# Side-chain edits in a minibinder against a resolvase HTH domain-containing protein

Target, from a Ligilactobacillus resolvase HTH domain-containing protein: MYEKGFAYLLQGEHEKVIYGVLKHLHVSRQNPDYEDLVVEGQLVFAQAFCMYCESHAIVKEAEVMPYLYQKIKWRLLDVLRKKTCLKQRQCSLPATEEMLWAKEESDFDDLATGDLLARLWEKCTLNEQNFLALRLNSDISVAEIAKLLAVSRKTVYKYKGSILKKYKAL

Starting design, an 86-residue minibinder: MFEELLEEFEEVFQMSKDKLLNDPNPYAGIGMFIEGSKRLYDKYPELKEEYPDELSQEDFDELLESAMEKLKILNEIFEEKMREMQ

Here is the predicted structure of the unmutated complex.
Amino acid sequence: MYEKGFAYLLQGEHEKVIYGVLKHLHVSRQNPDYEDLVVEGQLVFAQAFCMYCESHAIVKEAEVMPYLYQKIKWRLLDVLRKKTCLKQRQCSLPATEEMLWAKEESDFDDLATGDLLARLWEKCTLNEQNFLALRLNSDISVAEIAKLLAVSRKTVYKYKGSILKKYKAL
Amino acid sequence: MFEELLEEFEEVFQMSKDKLLNDPNPYAGIGMFIEGSKRLYDKYPELKEEYPDELSQEDFDELLESAMEKLKILNEIFEEKMREMQ
């Protein structure tokens, strides 16, 4: 039931966890979906808090807030993957290497189910997690990912290959 | 004063429900309701100080319980709309 979860969301500064997740995922406030993602985070916060209370007789803020952070993060990643997939379907003209890289980004479309992505994330190194966050949350090119991670394009392809291998081993 | 708050909140709920049913963006109605609930939650301490004979902590708890039931209703509609869009 949402009663305790919605009340907890409204108390103090607990809602800031949602904005913390959006910042971690590099979602710009200028993103046209930003407010919708906040609402999705609010709903997940309330649902996940109630689920936590079903499994735990005592609610400790130090334990529940990391739990909520994780649940919100995986849900928002799932939502962002679905939106990226829709943008790819709307491509009008094949033109550049960026379009070819967009095809490679679709290789991860099946990862956007919440359970699969969470399991994959736990097996990834920090560098691989950073790659996944950038790929799943934005329409940036491999060249831009390489710049943001301070690595070569070859290294970015290595991360992609390693991640796909881990995904197939799920 | 409490009755006026309940009426105002019911209006927020009905507007949010209409938005949820009619707006092609299913998040719009839910967001409207959550924002209205936050404004009430933030404003109540000031109102209680201004109208101490008419507003109590028990009244606030009742208002929150009403908000929880209304959010449950809206979320069920939201979940159904999301399934239909898939």

The site was mostly helical, with a hydrophobic middle formed by target Y2, F6, A7, L10, V39 and L43. Around it lay the target's acidic E3, E15, D36 and E40. The binder's second helix presented Y27, I30, I34, S37, K38 and Y41 to this surface, and its third helix added M68, L71, N75 and F78. From a loop, binder N25 hydrogen-bonded to target D36.

All structures and effects on binding described here were computed, not measured. Each design was made from, and compared with, the best one so far, called the working design.

## The acidic border and the hydrophobic middle

The prediction for Y27->R was a large loss of affinity. Binder Y27 had rested against target D36, V39 and E40 and hydrogen-bonded to E40. With arginine there, the binder could not be placed reliably on the target, so there were no new contacts to read. A positive charge beside two carboxylates looks attractive on paper, but it may have been a poor substitute for the ring's nonpolar surface. Tyrosine stayed.

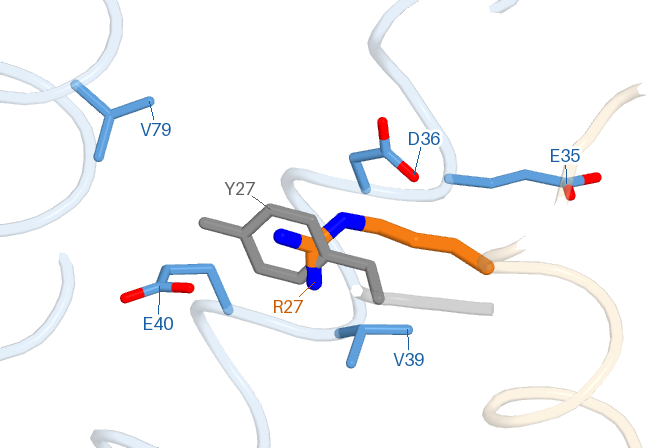
Y27->R is shown with the old side chain in gray, the new one in orange, and target E35, D36, V39, E40 and V79 in blue. Here and below, any dashes link polar atoms that lie close in one sampled model; some don't hold up in repeat predictions, and the text doesn't count them.

Following L71->M, the complex showed improved predicted binding. In the binder's third helix, leucine had touched target Y2 and F6, whereas methionine touched only F6 in this design. Elsewhere, binder F33 met target F6, binder S37 met target L10, and binder K38 gained a hydrogen bond to the L10 backbone. K38 gave up its salt bridge to target E15, and binder M68 left F6. The flexible, unbranched methionine may have let the second helix settle more favorably. M71 entered the working design.

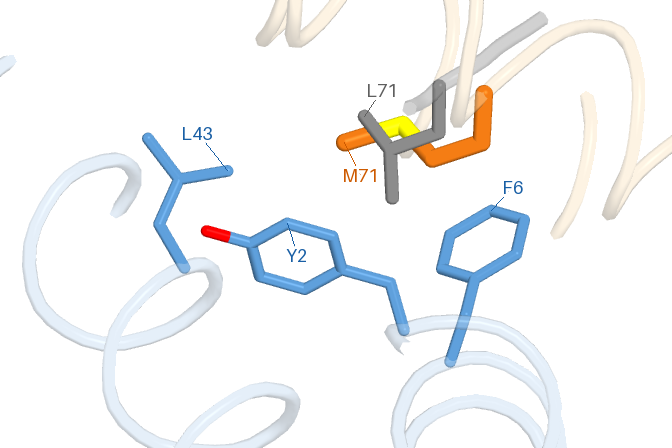
L71->M is shown with target Y2, F6 and L43.

Taken on its own, K38->D appeared to strongly disfavor modelled binding. From the second helix, the lysine had lain against target L10 and hydrogen-bonded to the backbone of target L10 and G12. The aspartate design yielded no dependable arrangement of the complex. Aspartate is short, cannot donate hydrogen bonds to backbone carbonyls, and would bring a negative charge near target E15, any of which could have mattered. K38 was retained.

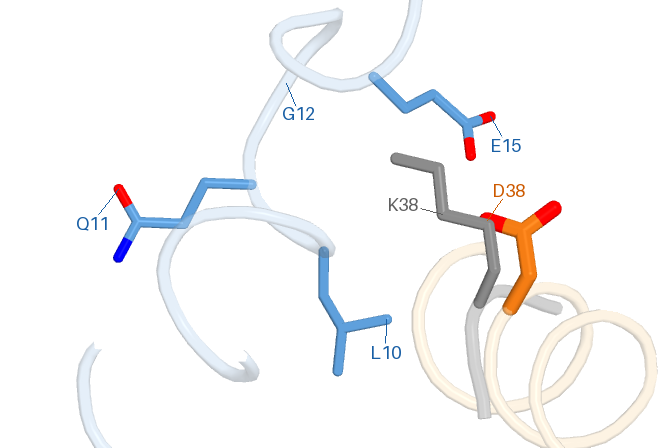
K38->D is laid onto the earlier design's pose, beside target L10, Q11, G12 and E15.

## The third helix along target Y2, E3 and A7

When N75->M was introduced, the predicted complex was tighter. Binder N75 had hydrogen-bonded to target Y2 at the start, but in the working design it only leaned against that residue. Methionine kept the contact and also reached target L43, while binder S37 lost its contact with target F6. A longer, nonpolar side chain plausibly suited the space between an aromatic ring and a leucine better than a small amide did. M75 was carried forward alongside M71.

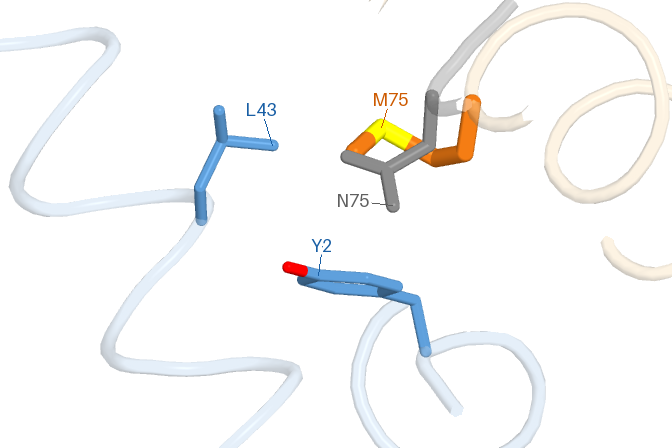
N75->M is shown with target Y2 and L43.

For K72->R, the prediction was little or no change in affinity. Lysine and arginine both packed against target E3, and neither formed a salt bridge with it. Exchanging one long, positive side chain for another apparently offered the target nothing new, and the working design kept K72.

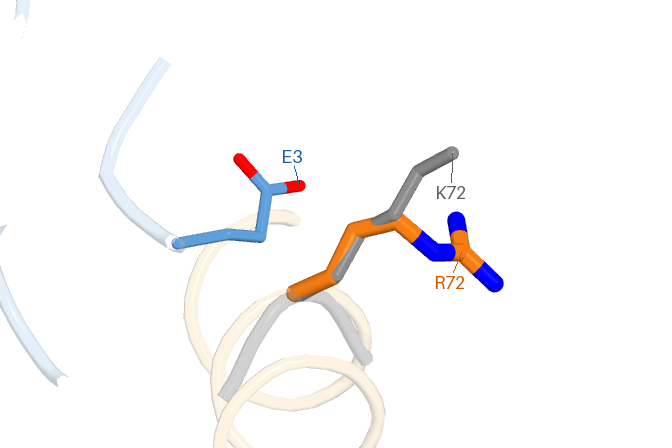
K72->R is shown with target E3.

Following M75->F, the modelled complex showed impaired binding. Phenylalanine touched target Y2 and L43 just as methionine had, so the contacts alone did not explain the loss. Both side chains are hydrophobic, but a rigid ring has fewer ways to fit between two neighbors, and shape may have made the difference. Methionine remained.

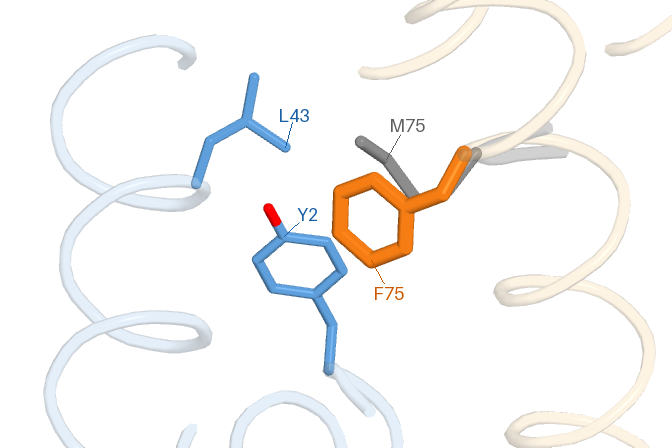
M75->F is shown with target Y2 and L43.

Taken as a pair, P45->K/L64->F appeared to strongly disfavor predicted binding. Binder position 45, in the second helix, made no lasting contact with the target as either residue. Position 64, in the third helix, touched target A7 before and after. Elsewhere, binder K38 traded its hydrogen bonds to the backbone of target L10 and G12 for the salt bridge to target E15. Binder S37 left L10, and binder M68 returned to target F6.

These shifts undid several that had accompanied L71->M, suggesting that K38 was more useful at the backbone than in the salt bridge. The loss could not be assigned to either edit alone, and neither was kept.

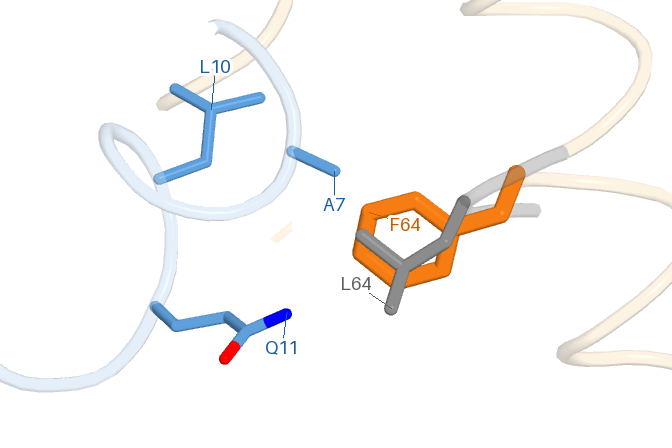
L64->F is shown with target A7, L10 and Q11.

## The second helix across target F6 and V39

When F33->Y was introduced, computed binding was essentially no different. Tyrosine lay against target F6 as phenylalanine had, although neighboring binder I34 lost its own contact with F6. The ring that the two side chains share seemed to do the work, and the added hydroxyl found no hydrogen-bond partner on the target. F33 stayed.

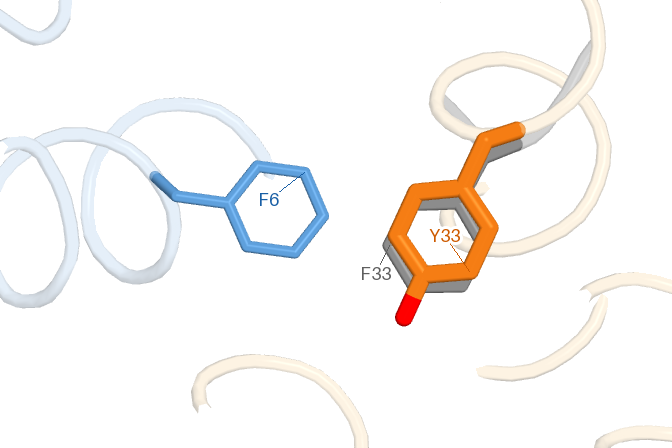
F33->Y is shown with target F6.

The prediction for I30->Y/F33->W was a steep drop in affinity. Binder I30 had touched target V39, and binder F33 had touched target F6. After the edits, the binder's position was too uncertain for contacts to be assigned. Two enlarged side chains about a helical turn apart may have crowded the interface, though either one could have been responsible. Both edits were dropped.

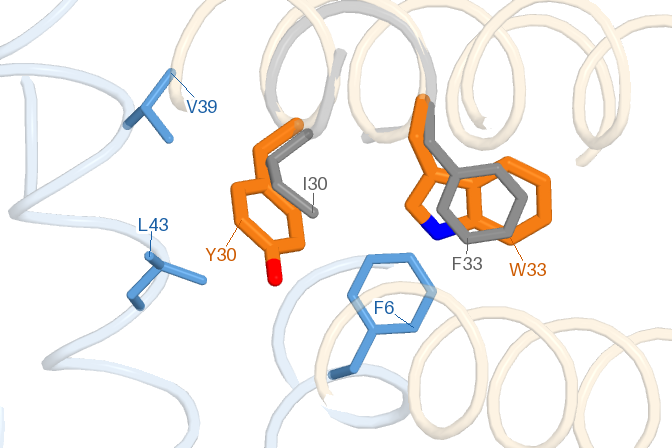
I30->Y/F33->W is laid onto the earlier design's pose, beside target F6, V39 and L43.

Following Y27->L, the complex showed roughly unchanged predicted binding. Leucine preserved the packing against target D36, V39 and E40 but could not make tyrosine's hydrogen bond to E40. Read together with the arginine design, this suggested that nonpolar packing mattered more at binder position 27 than polar pairing, despite the acidic surroundings. The working design kept Y27.

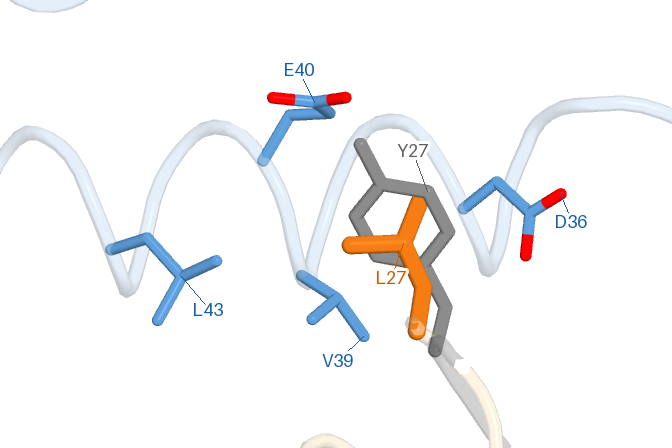
Y27->L is shown with target D36, V39, E40 and L43.

## The target surface from E3 to L10

By itself, L64->W appeared to disfavor modelled binding. Leucine had touched target A7, and tryptophan extended to target L10 as well. Meanwhile, binder S37 lost L10 and binder K72 lost target E3. The bulky indole may have made its new contact by pushing other parts of the binder away. That reading also fitted the earlier design with F64, although that one carried a second edit. L64 was retained.

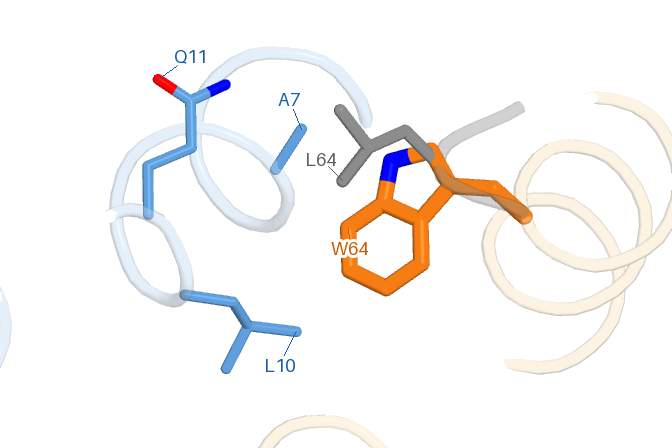
L64->W is shown with target A7, L10 and Q11.

When M68->R was introduced, the predicted complex was weaker. From the third helix, methionine had stretched across target E3, K4 and A7. Arginine touched only E3, without a salt bridge, and binder K72 lost its contact with that glutamate. Methionine probably suited the alanine and the hydrocarbon stems of the charged residues, whereas arginine may have been repelled by target K4. M68 stayed.

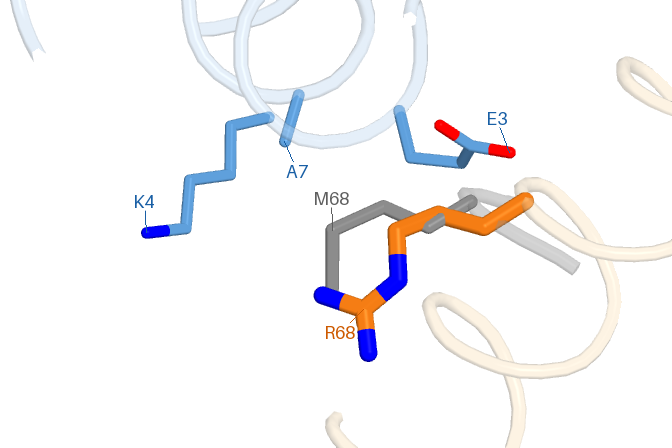
M68->R is shown with target E3, K4 and A7.

For F33->V, the prediction was a large affinity loss. Phenylalanine had reached target F6, but the short valine made no consistent contact with the target. Binder M68 and M75 picked up F6, M68 left target E3, and binder E79 hydrogen-bonded to target Y2, yet this rearrangement did not compensate. Since tyrosine had been tolerated, the likely need was a ring of about phenylalanine's size. Valine's modest preference for helices may also have contributed. F33 remained.

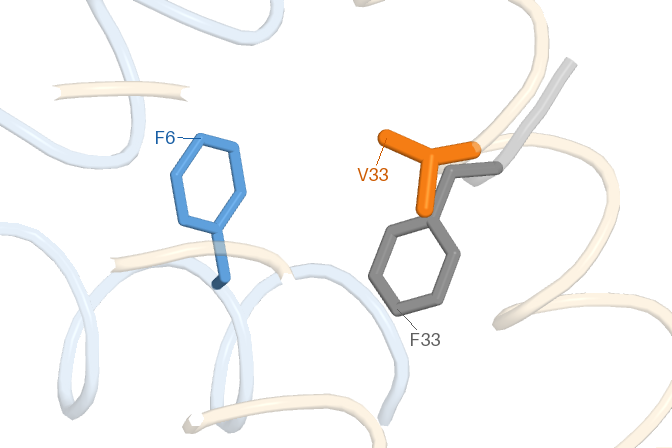
F33->V is shown with target F6.

## Around target V39, L43 and L10

Following I30->M/Y41->V, the complex showed greatly improved predicted binding. Both positions lay in the binder's second helix, and both kept their partners, target V39 for position 30 and target L10 for position 41. The gains came elsewhere, as binder S37 recovered target F6 and binder L64 reached target Q11.

A more flexible side chain at one end of this stretch and a smaller one at the other may have let the helix seat better. The contact changes were modest for so large an effect, however, and neither edit was tested alone. Both joined the working design.

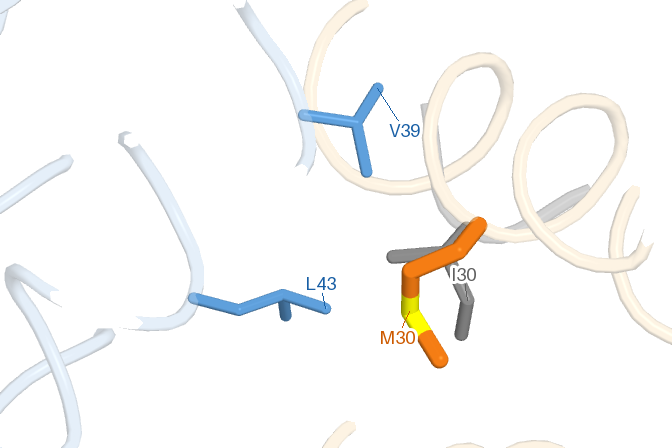
I30->M is shown with target V39 and L43.

Taken on its own, M75->Q appeared to disfavor computed binding. By this stage binder M75 touched only target Y2, and glutamine did the same, but binder M30 lost target V39. Glutamine resembles methionine in length and flexibility, so its polar amide was the likelier problem. With asparagine and phenylalanine also falling short of methionine, the position seemed to prefer a side chain both nonpolar and pliable. M75 was kept.

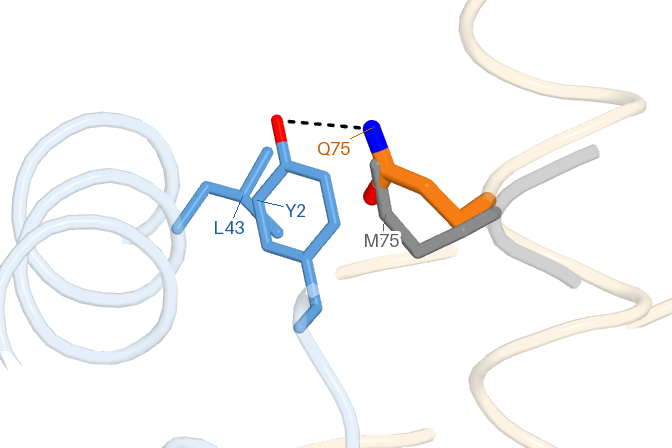
M75->Q is shown with target Y2 and L43.

When N25->H/M30->L was introduced, the modelled complex was weaker. In the binder's loop, histidine kept the hydrogen bond to target D36 and added packing against it. At binder position 30, leucine touched target L43 in place of V39. Losing V39, as had also happened with M75->Q, may have been costly, but an effect of the histidine could not be excluded. Neither edit was carried forward.

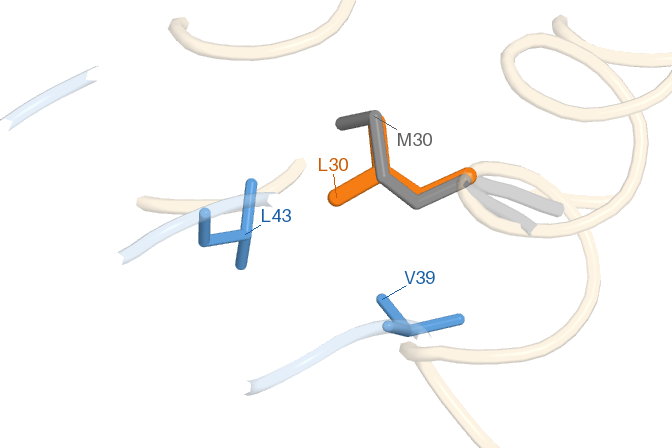
M30->L is shown with target V39 and L43.

## The whole interface

The best design overall carried I30->M/Y41->V/L71->M/N75->M. It was predicted to bind far better than the starting design, and its interface was modelled with confidence.

Final design: MFEELLEEFEEVFQMSKDKLLNDPNPYAGMGMFIEGSKRLVDKYPELKEEYPDELSQEDFDELLESAMEKMKILMEIFEEKMREMQ

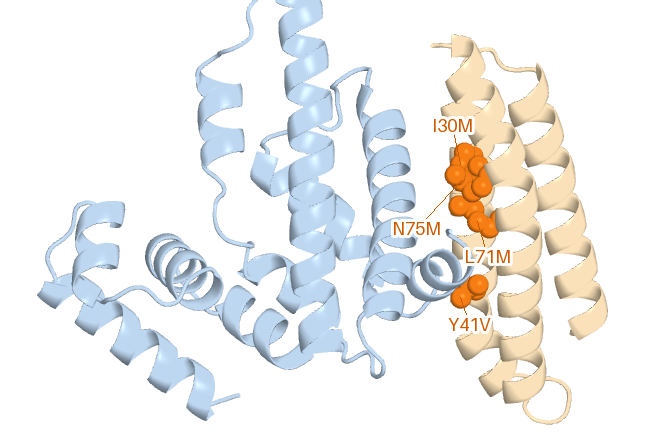
The final complex is shown with the target in pale blue, the binder in pale orange, and the side chains that differ from the start as orange spheres.

The predictions favored a binder that covered the target's hydrophobic middle without crowding it. Binder F33, I34, S37, A67 and M71 surrounded target F6, with a phenylalanine or tyrosine ring preferred at 33. Flexible methionines were favored at binder positions 71 and 75, beside target Y2, and at 68, across target E3, K4 and A7. Binder M30 and V41, against target V39 and L10, were supported only as a pair.

At the edges, the predictions favored tyrosine or leucine at binder position 27 and a lysine at 38 that could reach the backbone of target L10 and G12. Binder position 72 accepted lysine or arginine. Binder N25 on target D36 and binder F78 on target L43 also belonged to the interface, though their individual importance was not tested.

The computed results argued against shrinking binder position 33 to valine, putting an acid at 38 or an amide at 75, and adding aromatic bulk at 64, at 75, or at 30 and 33 together. They also argued against arginine at 27 or 68, where uncharged packing side chains were preferred even with the target's acidic residues close by.